Client: The target is FAD assembly factor SdhE from Alphaproteobacteria.

Target sequence: MDDRRKKLKFRAWRRGFREIDLILGGFADRYLAELDETSLDAFEALLDAQDQEVYEWVTEQAPAPREYDTPVLASIRAFRFELTAKSD

Starting minibinder sequence: SKKAKMRELKRLHKELYKILKELIPLAKKLNAQLIKKKGKPNAIASILIKIASRVIKLMEKNGPKVFSIMDYKKFIRYFKRNIKATEAALQ

Predicted complex (target, then binder):
């Protein structure tokens, strides 16, 4: 994994907000290596935005502004569903 | 009532399972076309296939209670939109 992806993965886990850390950090752990450069730019933009706003967009409590309404955000929303699973 | 909630969970579980089983082949078909045109699959479509496959495995392992009714409805809405988007991209 290159230096850019390593730094983004580190940032994704260091938000200081438990639920967003699990969502962004967990997504990064699993899928960051597979993102192309355009998708990495979109992911980086989410990390640059305010954590509370990103949480609201990911959990669909508020619509994302156009510049953040990307296929990467959609993928993160889909990843979050995996985190809500309840095991027997 | 607990019986009514369990009936709704079973219904939603069956519905979501059908949707995911429909989506995965469509997304794979899109990536096969992109490989022919561009020499590589779309990264986002590949992730969608992986996420859908993992959700199916969780549903098969844990049964109808794996998600809340609200989460099932969100999944169903989300994945239906992705079927439509994938079909549009295939045209």

Consultant: Every structure and binding effect here is a prediction, presumably a reasonable guess but not a measurement.

Client: The first mutant is Y78V, in binder helix 3. The tyrosine rests against target A74, A78 and F81 and hydrogen bonds to the A74 backbone. How does valine compare?

Consultant: It is a far better predicted binder and becomes the parent sequence. V78 sits against target R77 and A78. Contacts also shift along binder helix 2, where I47 reaches target E34, L48 reaches target S75 and I51 reaches target F81. The bulky ring may keep the helices from settling onto the target, at a cost its hydrogen bond does not repay.

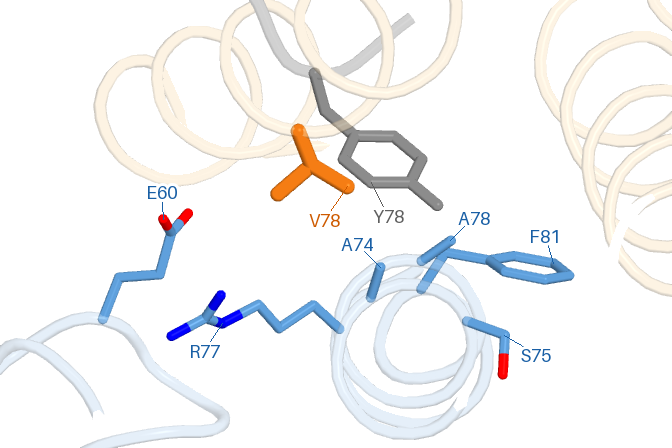
Y78V, with the old side chain gray, the new one orange and target residues, including A74, R77, A78 and F81, blue. Dashes in these pictures mark polar contacts in a single prediction; some don't hold up in repeat predictions, and the text doesn't count them.

Client: What about K74A in the same helix? The lysine hydrogen bonds to the backbone of target T59 and lies near target R80.

Consultant: The change is predicted to be neutral, so K74 stays. Alanine only grazes target R80. Losing a hydrogen bond and relieving repulsion between positive charges may roughly cancel.

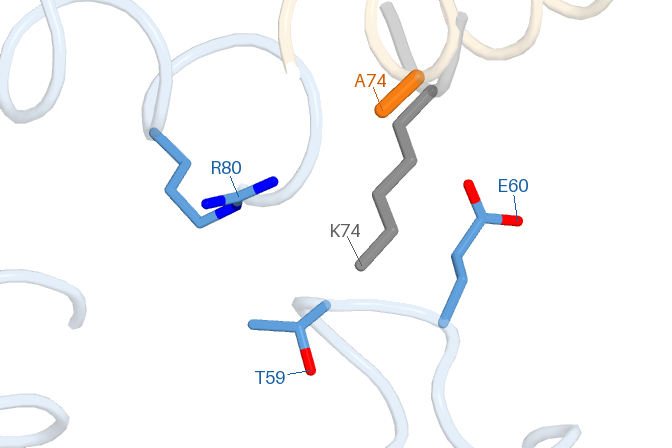
K74A beside target T59, E60 and R80.

Client: Its neighbor, binder F75, contacts target R80, F81 and T84. What does F75A do?

Consultant: It is predicted to strengthen binding, and joins Y78V in the parent sequence. A75 touches only target F81. Binder I51 and R54 lose contact with that ring, while binder L58 moves from it to target E82 and A85. Perhaps two phenylalanines crowd each other here, and a small side chain gives the target's ring room.

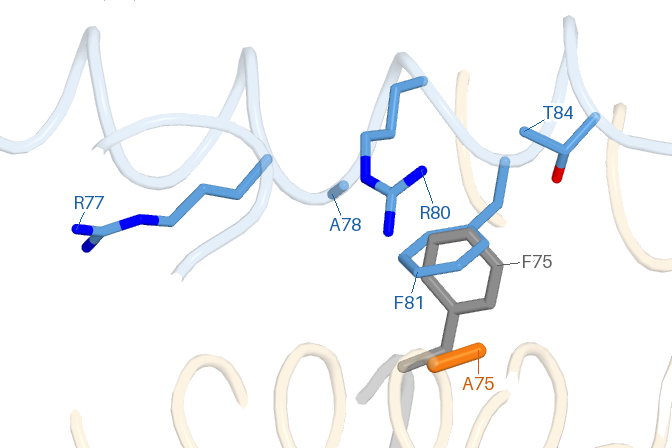
F75A with target R80, F81 and T84.

Client: In binder helix 2, I44 lies against target P71 and V72. How does I44E fare?

Consultant: It is about equal by the score and is not kept. Glutamate retains the contact with target P71 and hydrogen bonds to target S39, but leaves V72. The new polar interaction plausibly offsets the lost hydrophobic packing.

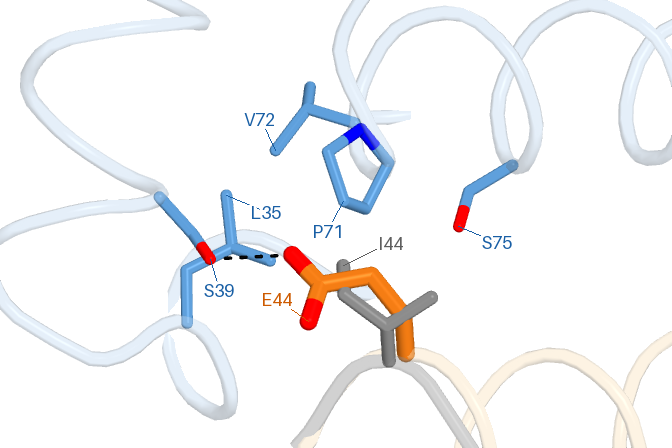
I44E near target S39, P71 and V72.

Client: One turn along, binder L48 touches target S75. What happens with L48Y?

Consultant: Predicted binding is essentially unchanged, and leucine remains. Tyrosine covers target S75 and A78 and hydrogen bonds to the backbone of target A74. There seems to be space for a ring, although the added contacts bring no clear advantage.

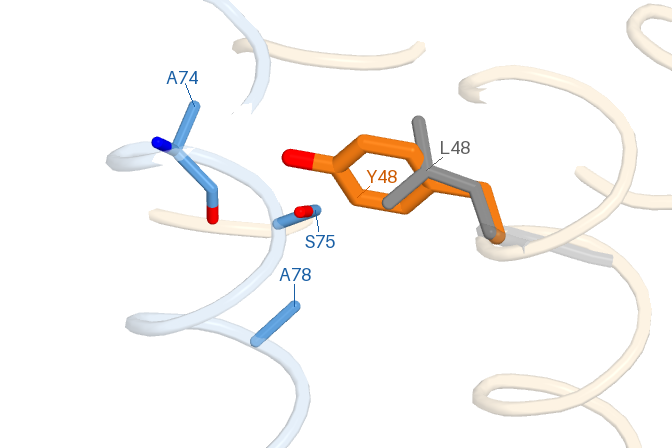
L48Y alongside target A74, S75 and A78.

Client: Binder R77, in helix 3, forms a salt bridge with target E60. What is the result of R77K?

Consultant: The change is computed to be neutral, so the parent sequence keeps arginine. Lysine preserves the charge but hardly reaches target E60. That suggests this particular bridge contributes little, as is common for ion pairs exposed to water.

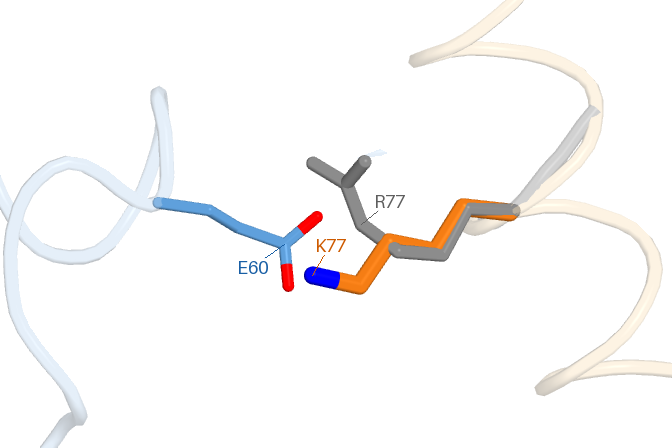
R77K with target E60.

Client: K84E reverses a charge farther along binder helix 3, where the lysine has no consistent target contact. Does it matter?

Consultant: The mutant is a comparable predicted binder and is not carried forward. Glutamate makes no lasting contact either, so the position is probably too far from the target for its charge to count.

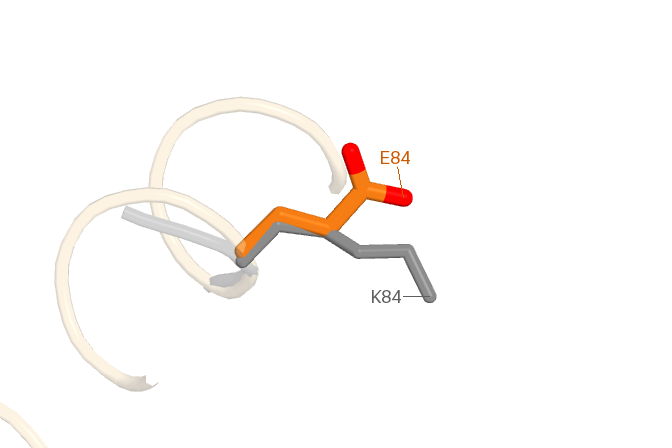
K84E, with no target residue close enough to be drawn.

Client: Binder V78 now nestles against target R77, A78 and F81. What about V78L?

Consultant: It is level with the parent sequence by the score, and valine stays. Leucine keeps target R77 and A78 but loses F81, which binder L16 now touches. Binder D71 gains a salt bridge with target R80, while some other contacts drop away. Taken with the tyrosine result, this suggests the site suits an aliphatic side chain, with some freedom in length.

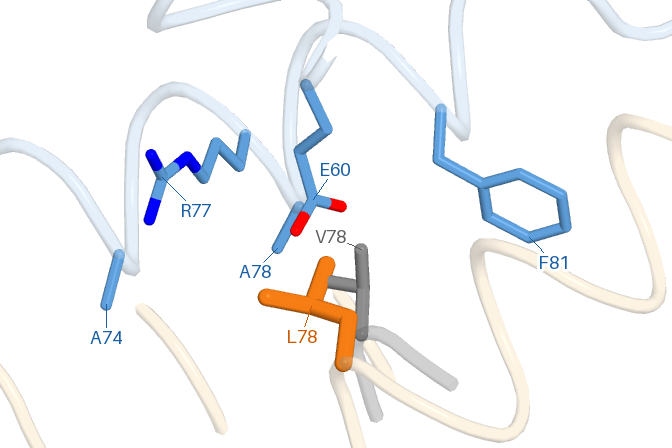
V78L among target R77, A78 and F81.

Client: Binder R81, also in helix 3, pairs with target E60 but sits near the positive charge of target R77. How does R81H compare?

Consultant: It is predicted to be neutral and is not adopted. Histidine gives up the salt bridge and just brushes target A74. Being shorter and mostly uncharged, it likely removes attraction and repulsion together.

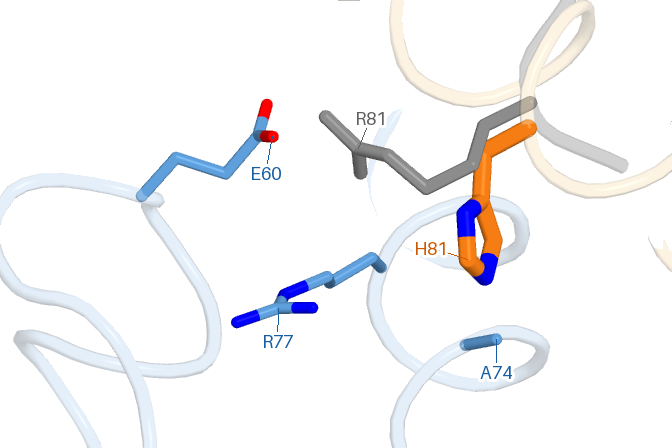
R81H near target E60, A74 and R77.

Client: Binder A75 touches target F81. What does adding a hydroxyl through A75S do?

Consultant: It is computed to be neither favorable nor unfavorable, so alanine is retained. Serine meets the same target ring. This fits the idea that small size matters more here than strict hydrophobicity.

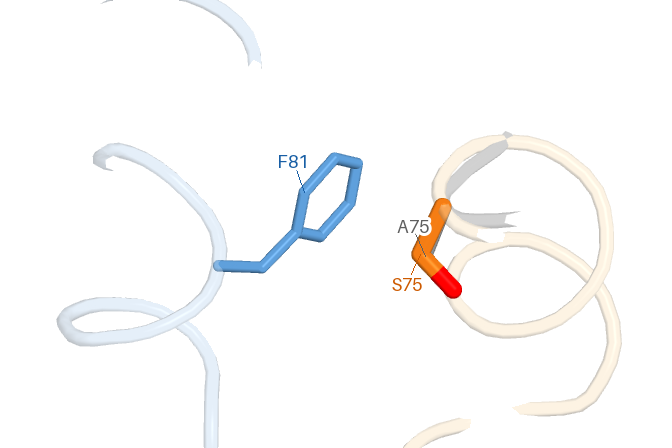
A75S next to target F81.

Client: Back at binder R81, with its bridge to target E60 and its closeness to target R77, what about R81K?

Consultant: The two are similar predicted binders, and arginine stays. Lysine holds the bridge without the close approach to target R77. That looks tidier, but since histidine does as well with no bridge, charge pairing here probably has little influence.

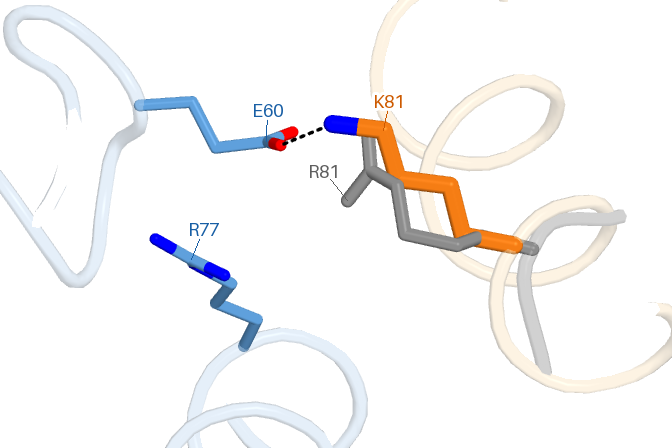
R81K with target E60 and R77.

Client: In binder helix 2, I51 contacts target Y31, A78 and F79. How does I51P turn out?

Consultant: It is predicted to be deleterious, so the parent sequence keeps isoleucine. Proline touches only target Y31. Nearby, binder I47 shifts from target Y31 and E34 to S75, and binder I44 loses target V72. Proline lacks the backbone amide hydrogen a helix needs and cannot reach as far as isoleucine, so both helix distortion and lost packing may contribute.

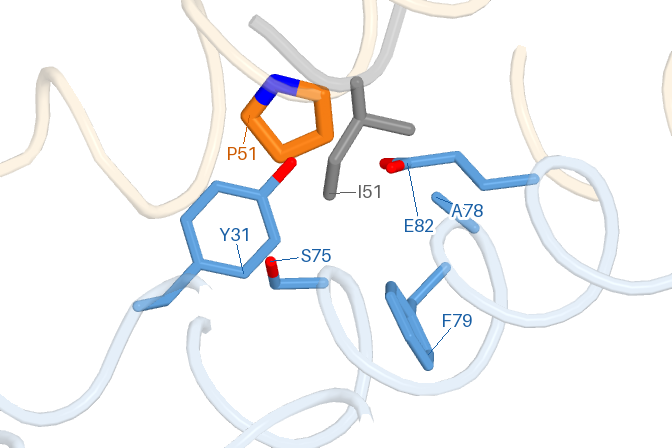
I51P facing target Y31, A78 and F79.

Client: What about L48F, at the binder leucine that rests on target S75?

Consultant: This is predicted to leave binding about the same, and it is not taken up. Phenylalanine spans target A74, S75 and A78. As with tyrosine, binder D71 gains contact with target F81 while binder L58 loses target E82, so a ring may redistribute packing without improving it.

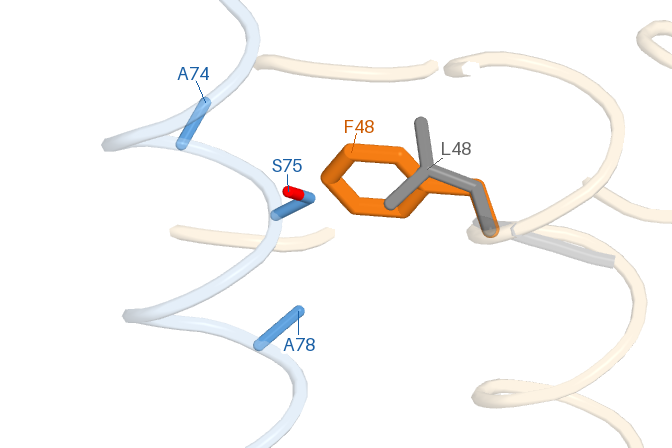
L48F beside target A74, S75 and A78.

Client: F67, in a binder loop, lies against target F81, T84 and A85. What is the effect of F67Y?

Consultant: It is neither superior nor inferior by the score, and phenylalanine remains. Tyrosine preserves those contacts and adds a hydrogen bond to the backbone of target F81. That bond may only repay the cost of taking the hydroxyl out of water.

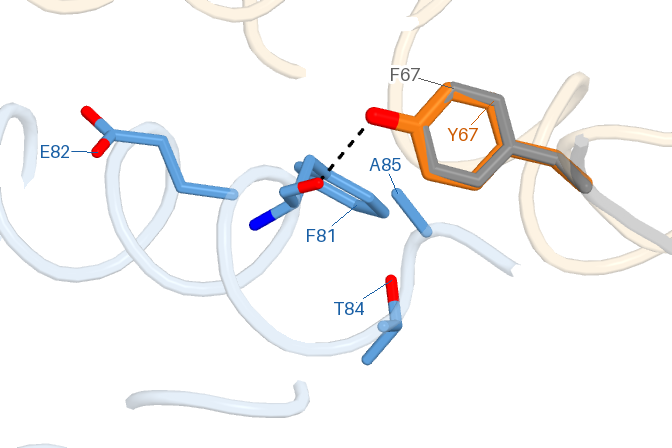
F67Y with target F81, T84 and A85.

Client: Binder R54, in helix 2, touches target E82 and also target R30, which shares its charge. How does R54Y do?

Consultant: The change is computed to be neutral, leaving the parent sequence as it is. Tyrosine leans on target E82 and no longer meets R30. Relief from repulsion may balance the lost packing.

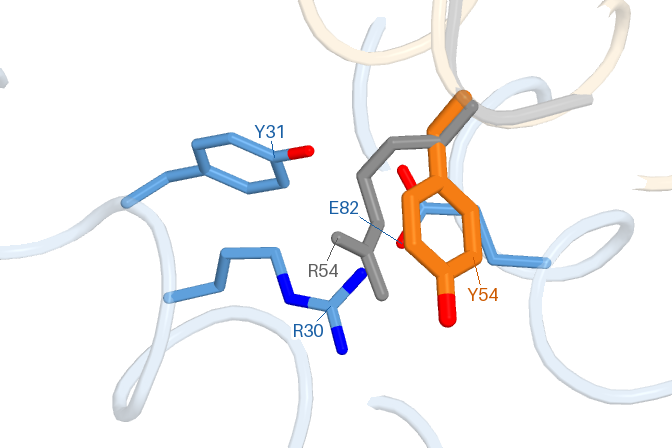
R54Y near target R30, Y31 and E82.

Client: A88, in binder helix 3, makes no persistent contact with the target. What does A88E do?

Consultant: It gives an equivalent predicted binder and is not kept. The glutamate also stays clear of the target, which likely explains why the added charge is tolerated.

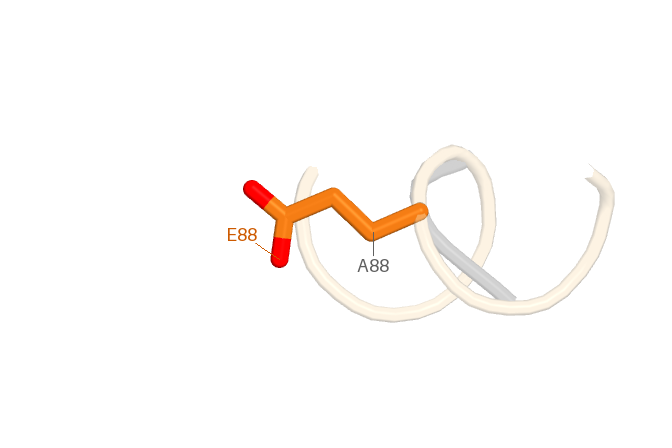
A88E, with no target residue near enough to show.

Client: Which design comes out best overall?

Consultant: Y78V+F75A, a far better predicted binder than the start, with a confidently modelled interface.

Final sequence: SKKAKMRELKRLHKELYKILKELIPLAKKLNAQLIKKKGKPNAIASILIKIASRVIKLMEKNGPKVFSIMDYKKAIRVFKRNIKATEAALQ

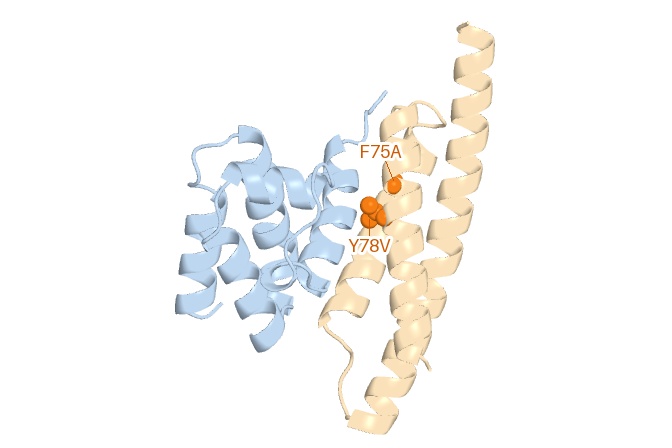
The whole final complex, with the target pale blue, the binder pale orange and the side chains changed by Y78V+F75A as orange spheres.

Client: So what does this target want from a binder?

Consultant: The predictions favor a largely hydrophobic face with modest side chains on helix 3. At binder position 78, against target R77 and A78, they prefer valine or leucine to tyrosine. At binder position 75, against target F81, they prefer alanine or serine to phenylalanine.

On helix 2, they favor keeping I51 against target Y31, A78 and F79. The modelled interface also rests on binder I47 against target Y31, E34 and L35, a salt bridge from binder K50 to target E34, and binder L58 against target E82 and A85. Binder N62 and V66 hydrogen bond to the backbone of the target's tail. These supporting positions are not varied, so their importance is inferred from contacts alone. Beside target F81, T84 and A85, binder position 67 accepts phenylalanine or tyrosine.

Binder positions 44, 48, 54, 74, 77 and 81 tolerate the changes tried, as do 84 and 88 away from the interface, and an extra hydrogen bond or salt bridge is no assurance of stronger predicted binding. What the predictions suggest avoiding is aromatic bulk at binder positions 75 and 78, and proline at position 51.